The target is Nitrogen utilization protein B from Candidatus Pelagibacteraceae.

Target sequence: MKSRTRTKLVQKIYEKTKNPDGVIDFGKDPYIRHIKKVFKGYFEQEEQLNEILSKSLSNEIKQKNLDSLLNIILKTSIYELKFCEKIPFKVVINQYLDVTAQFYGNDQKRLVNGVLDNVAKSINLSN

Starting binder sequence: SKLTEEELAKAVIKKARRVIAKAKTREEALKEVAKIMRDVKRDNPDLPKDFLDWLKIDVLFLVAEKFNQ

Predicted complex (target, then binder):
């Protein structure tokens, strides 16, 4: 699955967050089942995703001060790391770094890389 | 005679589409969009922060749309 698919997923999550009553059209994609699974799971698990993200940020960074899109990218990627067990962590991290690069510069990419590395380590320790 | 939030958003999206269309690289487009959003914030200090955030994200997706295909 390519980063373009994950960019579409992030966009649909953003659209639902912006307009909770709106109808979401996922269109056609070879990975449509994965997109729909993560979309549904994101909102079902959002409280836990917020908690994981908050704990994974450095003391200097507050989740509420992150751009809304960056917040969505981070929570979506955390969902895949935690709940999409068949996907290697390195693949998830690299794909969401590619998604981040579509909108942001190197500072945000470093932040995403650091957070997701911390989450991946935390998941491994809990196993 | 001030624009509504909806009218302003449409004007900003239209301007963003023009600068994105002229950009040769993603980096150039991101810089031009950032300038638009700074000008909007400067020129409209009373706008809600949430409105500006949503508008910025809408414009960022326009950049991705062009450079992802």
């Amino acid at each position: 699955m390519k980063s373009r698919t994950r960019t579409k997923l992030v966009q649909k999550i953003y659209e639902k967050t912006k307009n909770p009553d709106g109808v979401i059209d996922f269109g056609k994609d070879p990975y449509i089942r994965h997109i729909k699974k993560v979309f549904k799971g994101y909102f079902e698990q959002e409280e836990q995703l917020n908690e994981i993200l908050s704990k994974s940020l450095s003391n200097e960074i507050k989740q509420k001060n992150l751009d809304s899109l960056l917040n969505i990218i981070l929570k979506t990627s955390i969902y895949e790391l935690k709940f999409c067990e068949k996907i290697p962590f390195k693949v998830v991290i690299n794909q969401y770094l590619d998604v981040t690069a579509q909108f942001y510069g190197n500072d945000q990419k470093r932040l995403v890389n650091g957070v997701l590395d911390n989450v991946a380590k935390s998941i491994n320790l809990s196993n | 005679s001030k624009l509504t939030e909806e009218e302003l958003a449409k004007a900003v999206i239209k301007k963003a589409r023009r600068v994105i269309a002229k950009a040769k690289t993603r980096e150039e487009a991101l810089k031009e969009v950032a300038k638009i959003m700074r000008d909007v914030k400067r020129d409209n200090p009373d706008l809600p922060k949430d409105f500006l955030d949503w508008l910025k994200i809408d414009v960022l997706f326009l950049v991705a749309e062009k450079f992802n295909q």

All structures and effects described here come from a structure prediction model, not from measurement, and real binding may differ.

## Variant 1

What does p.Leu30Gln, in helix 2 of the binder, do to the starting design?

Result: A predicted loss. Leu30 rests against the target's Phe103, whereas glutamine hydrogen-bonds to the backbone of target Ala101. The polar bond apparently does not make up for the lost hydrophobic contact.

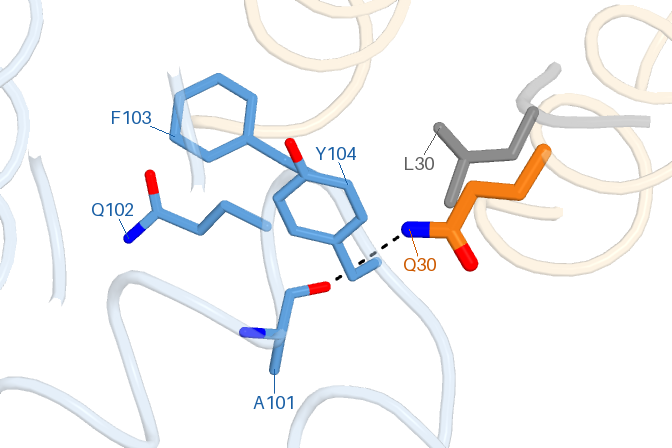
Close-up of p.Leu30Gln near target residues Ala101 to Tyr104, with the old side chain gray, the new one orange and the target blue. The close-ups each come from a single predicted structure, whose polar contacts are dashed; the discussion ignores those that don't recur across predictions.

## Variant 2

How does p.Arg26Ser, in the same helix, fare?

Result: The model predicts a loss. Arg26 lies against the target's Gln102 and hydrogen-bonds to its backbone. Serine only grazes that residue, probably because it is too short. The starting design remains the current lead.

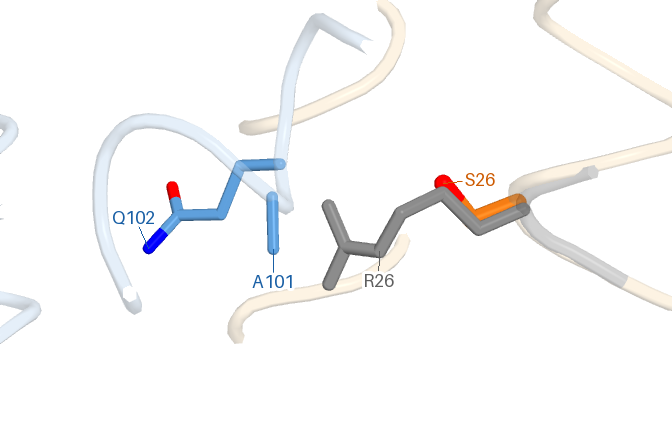
p.Arg26Ser beside target Ala101 and Gln102.

## Variant 3

What follows from p.Leu30Arg?

Result: A loss is predicted. Arginine leaves the target's Phe103 to lie against Tyr104 and hydrogen-bond to its backbone. Elsewhere, binder Leu60 loses Phe103, and binder Asn68 loses its backbone hydrogen bond to target Arg4. These losses seem to outweigh the new contacts.

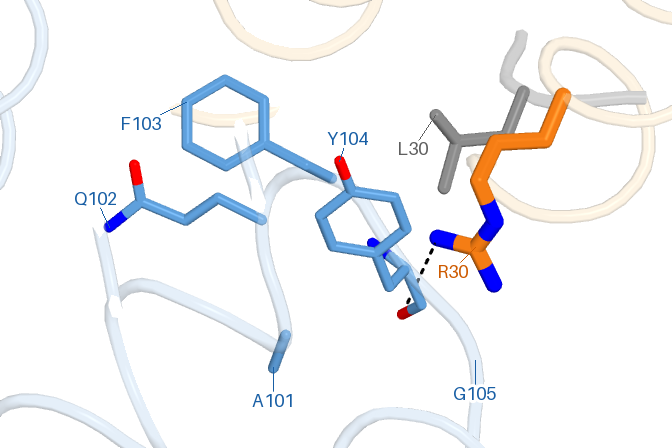
p.Leu30Arg with target residues Ala101 to Gly105.

## Variant 4

What is the effect of p.Ile57Thr, in helix 3?

Result: A large predicted gain, making this the current lead. Ile57 touches the target's Tyr14, Ser68 and Leu69; threonine keeps Tyr14 and Leu69 but releases Ser68. Binder Asp53 now nestles against Ser68 and hydrogen-bonds to its backbone, while binder Leu60 reaches Leu69. The smaller side chain may let its neighbors settle closer to the target.

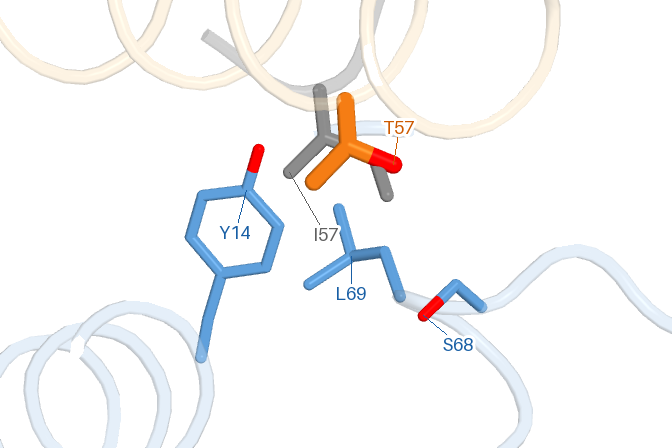
p.Ile57Thr among target Tyr14, Ser68 and Leu69.

## Variant 5

What happens when p.Trp54Tyr, also in helix 3, is added?

Result: It brings a predicted gain, and the current lead now carries both p.Ile57Thr and p.Trp54Tyr. Like tryptophan, tyrosine lies against the target's Tyr14 and Lys18 and keeps a backbone hydrogen bond to Tyr14, but it no longer touches Thr17. The contacts alone do not explain the gain.

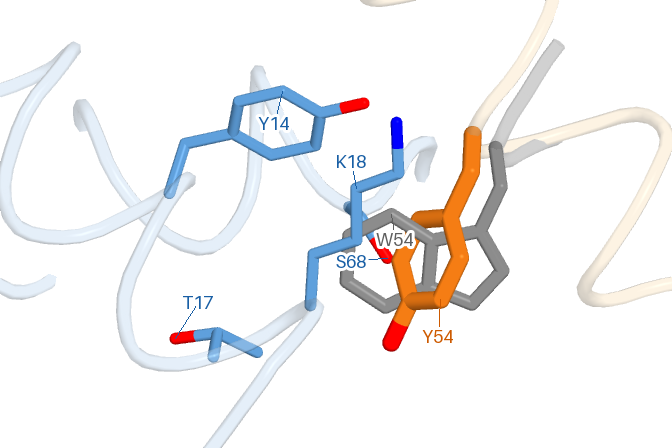
p.Trp54Tyr with target Tyr14, Thr17, Lys18 and Ser68.

## Variant 6

How does p.Asp53His, in helix 3, compare with the current lead?

Result: The predicted loss is large. Asp53 fits against the target's Ser68 and hydrogen-bonds to both its side chain and its backbone. Histidine retains only the side-chain bond. That close fit appears to matter more than removing a negative charge near target Asp67.

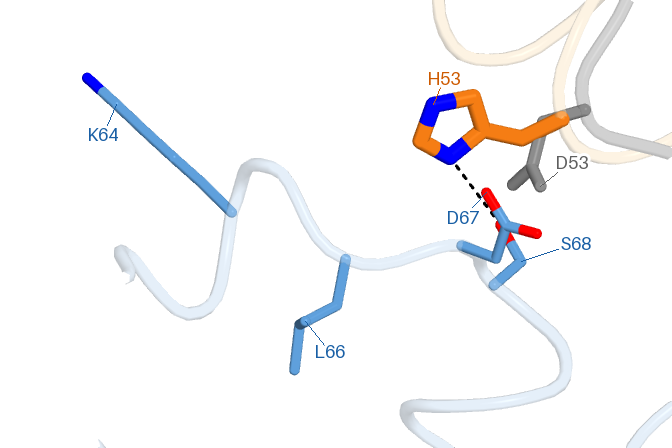
p.Asp53His near target Lys64, Leu66, Asp67 and Ser68.

## Variant 7

What does p.Leu30Gln do when made in the current lead?

Result: It gives a predicted loss, as it did in the starting design. Glutamine again trades contact with the target's Phe103 for a hydrogen bond to the Ala101 backbone, so the helix 3 mutations do not seem to alter this preference.

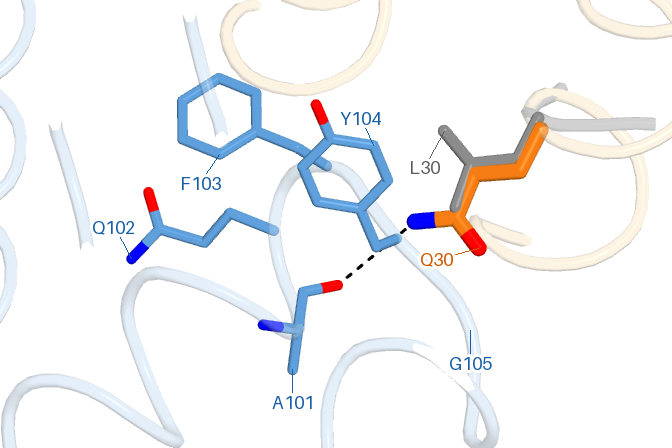
p.Leu30Gln alongside target residues Ala101 to Gly105.

## Variant 8

What comes of p.Lys56Val, in helix 3?

Result: The prediction is a loss. Lys56 lies against the target's Asp67 and forms a salt bridge with it. Valine, short and uncharged, makes no lasting target contact. The lysine may also help offset the repulsion between binder Asp53 and target Asp67.

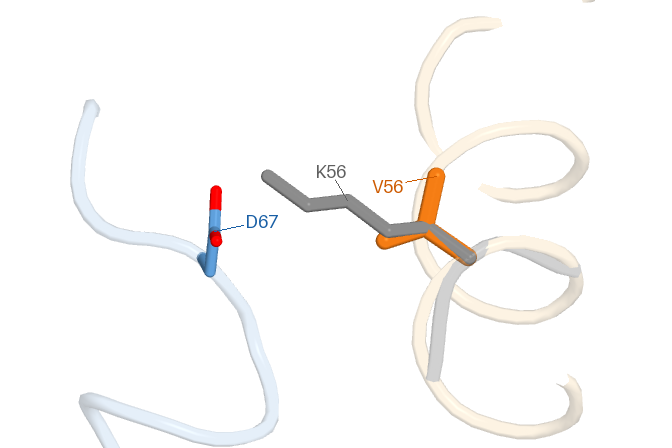
p.Lys56Val opposite target Asp67.

## Variant 9

How does the binder respond to p.Asp53Tyr?

Result: With a large predicted loss. Tyrosine still touches the target's Ser68 but makes neither of aspartate's hydrogen bonds to it. Taken with the histidine variant, this suggests that a compact hydrogen-bond acceptor suits the spot better than a ring.

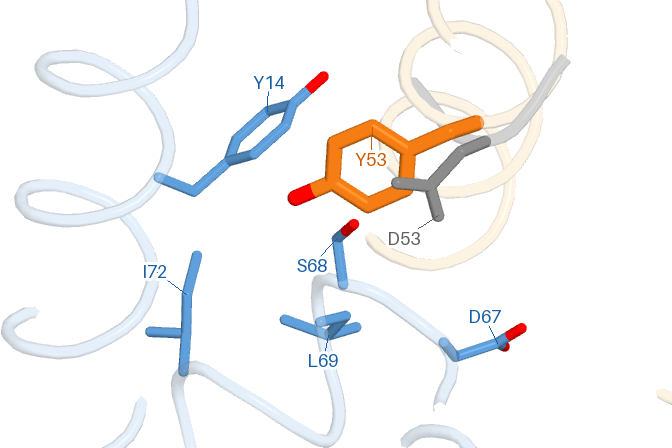
p.Asp53Tyr with target Tyr14, Asp67, Ser68, Leu69 and Ile72.

## Variant 10

What does p.Leu30Glu change?

Result: A large loss is predicted. Glutamate makes only glancing contact with the target's Phe103, and binder Leu60 loses that ring as well. A carboxylate is probably a poor partner for this hydrophobic surface.

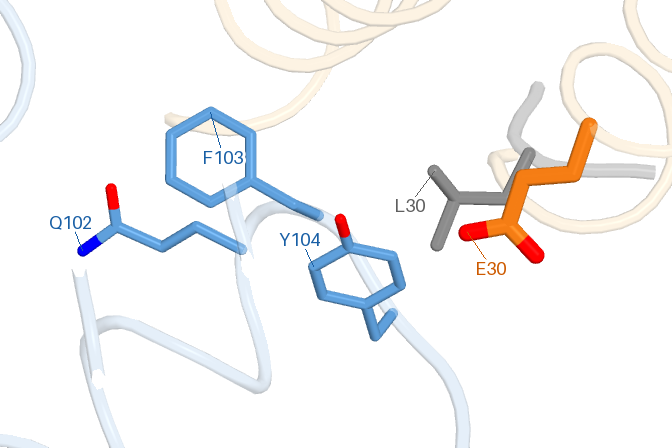
p.Leu30Glu near target Gln102, Phe103 and Tyr104.

## Variant 11

What is the outcome of p.Leu60Ile, in helix 3?

Result: This variant shows a large predicted loss. Leu60 spans the target's Leu69, Phe103 and Tyr104; isoleucine keeps the aromatic residues but misses Leu69. The two side chains are isomers, so shape is the likely cause: isoleucine branches nearer the backbone.

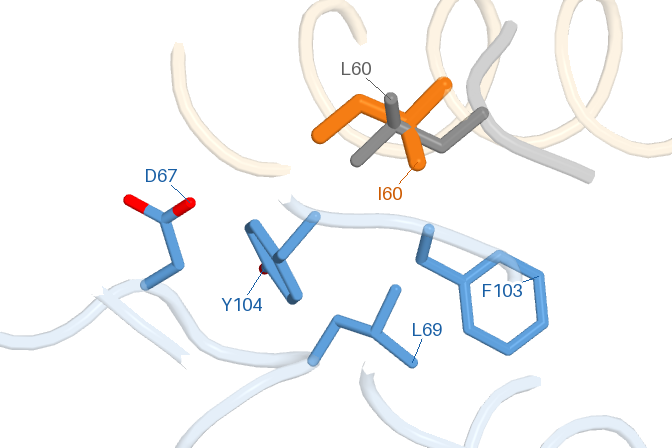
p.Leu60Ile among target Asp67, Leu69, Phe103 and Tyr104.

## Variant 12

What about p.Arg17Lys, in helix 1?

Result: The prediction is essentially unchanged, and the mutation is not carried forward. Neither side chain makes sustained contact with the target, and the positive charge is preserved.

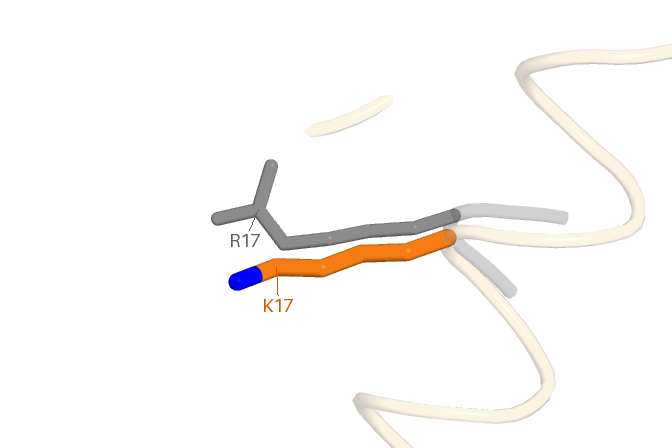
p.Arg17Lys, with no target residue near enough to draw.

## Variant 13

How does p.Ala64Met, in helix 3, perform?

Result: A predicted loss. Ala64 sits against the target's Phe103. Methionine keeps that contact and adds target Thr7 and Gln102, but binder Leu60 loses Phe103. The extra bulk may crowd a spot that alanine already fills well.

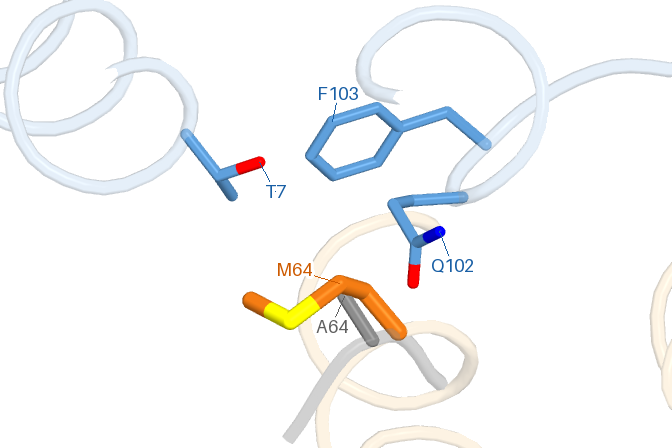
p.Ala64Met with target Thr7, Gln102 and Phe103.

## Variant 14

Where does p.Leu30Val leave the design?

Result: At a large predicted loss. Valine touches the target's Tyr104 in place of Phe103. It is hydrophobic like leucine, but perhaps too short to reach the Phe103 ring, and its branching is less favorable in a helix.

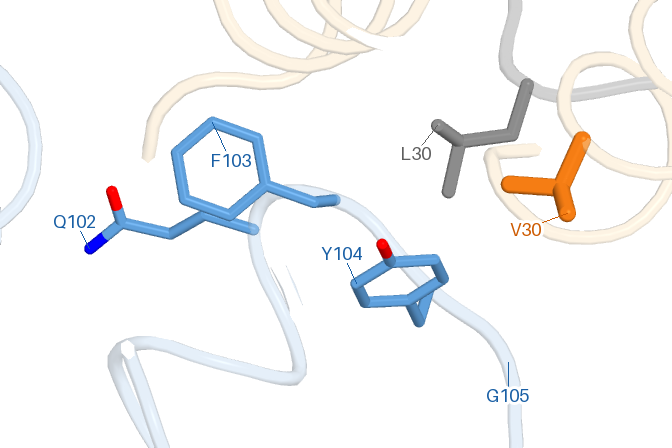
p.Leu30Val beside target residues Gln102 to Gly105.

## Variant 15

What does p.Glu6Pro, in helix 1, do?

Result: No appreciable change is predicted, so the current lead stays. Neither residue engages the target. Proline often disrupts helices, but may be tolerated this near the start of the chain.

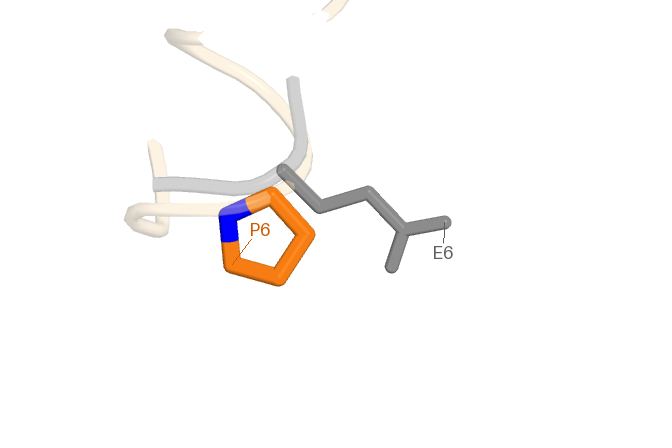
p.Glu6Pro, with no target residue in drawing range.

## Variant 16

How does p.Glu32Ala, in helix 2, turn out?

Result: It is neutral in the prediction and is not kept. Although close in sequence to binder Leu30, this position has no consistent target contact as either glutamate or alanine.

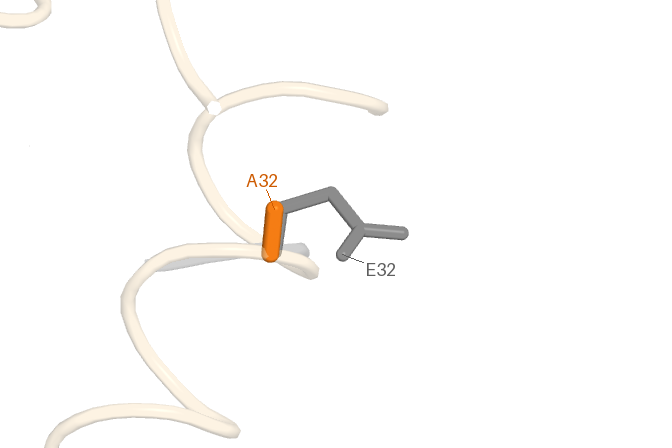
p.Glu32Ala, with no target residue close enough to show.

## Variant 17

What is the effect of p.Ala64Glu?

Result: The model predicts a large loss. It can no longer place the binder with confidence, so no new contacts can be described. Plausibly, a larger, charged side chain is hard to accommodate where alanine meets the target's Phe103.

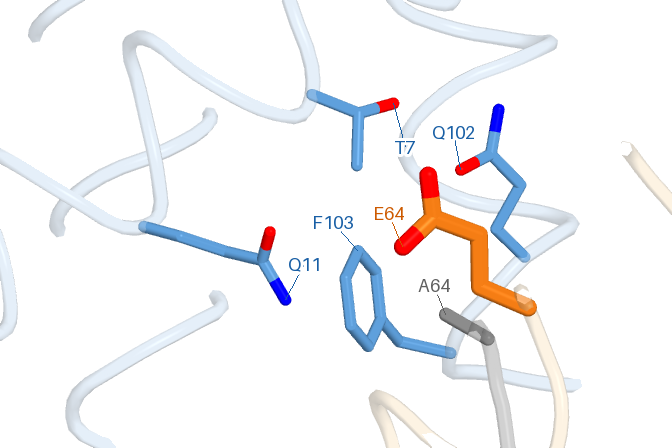
p.Ala64Glu with target Thr7, Gln11, Gln102 and Phe103.

## Variant 18

What follows from p.Phe61Leu, in helix 3?

Result: A loss is predicted. Phe61 contacts the target's Val10, Gln11, Tyr14, Leu69 and Phe103. Leucine loses Val10 and Leu69, and binder Tyr54 also slips off target Lys18. The broad ring seems to fill this largely hydrophobic site better.

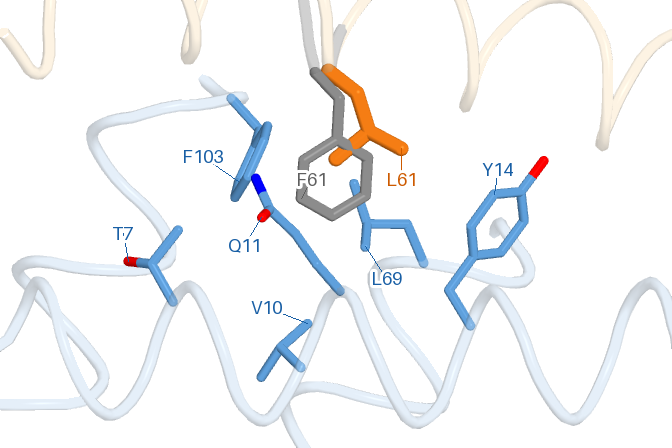
p.Phe61Leu among target Thr7, Val10, Gln11, Tyr14, Leu69 and Phe103.

## Variant 19

How does p.Leu30Met compare with the current lead?

Result: It yields a predicted loss. Methionine keeps leucine's contact with the target's Phe103, but binder Leu60 loses target Tyr104. Touching Phe103 is apparently not enough; leucine's shape may also support the packing around it.

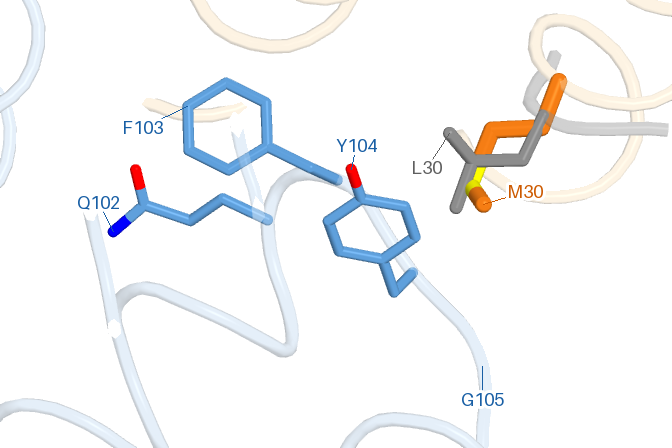
p.Leu30Met near target residues Gln102 to Gly105.

## What the predictions favor

The best design overall carries p.Trp54Tyr and p.Ile57Thr. It shows a large predicted gain over the start, and its interface is modelled with confidence.

Final binder sequence: SKLTEEELAKAVIKKARRVIAKAKTREEALKEVAKIMRDVKRDNPDLPKDFLDYLKTDVLFLVAEKFNQ

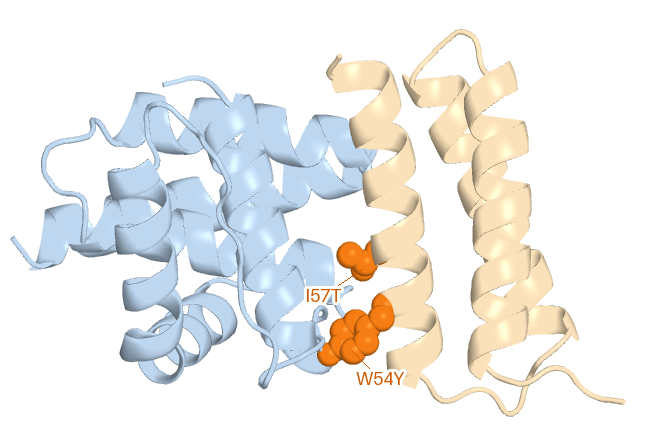
The whole final complex, with the target pale blue, the binder pale orange and the side chains that differ from the start as orange spheres.

The predictions favor a closely fitted hydrophobic center, supplied mostly by binder helix 3. The target's Phe103 is covered by leucines at binder positions 30 and 60, an aromatic ring at 61 and a small alanine at 64. Beside the target's Tyr14, threonine is preferred to isoleucine at binder position 57, and tyrosine to tryptophan at 54.

Around this center, the model favors specific polar pairs: a compact aspartate at binder position 53 for target Ser68, a positive lysine at 56 for target Asp67, and a long arginine at 26 for target Gln102. Binder Asp58 bonds with target Tyr14 and Lys18, and binder Asn68 with target Arg4 and Gln102, though neither position is tested here.

The predictions argue against polar or charged side chains at binder position 30, bulk or charge at 64, rings at 53, and shorter side chains at 26, 56 and 61. Even conservative hydrophobic swaps at 30 and 60 give predicted losses, while the mutations tried away from the interface, at 6, 17 and 32, make little difference.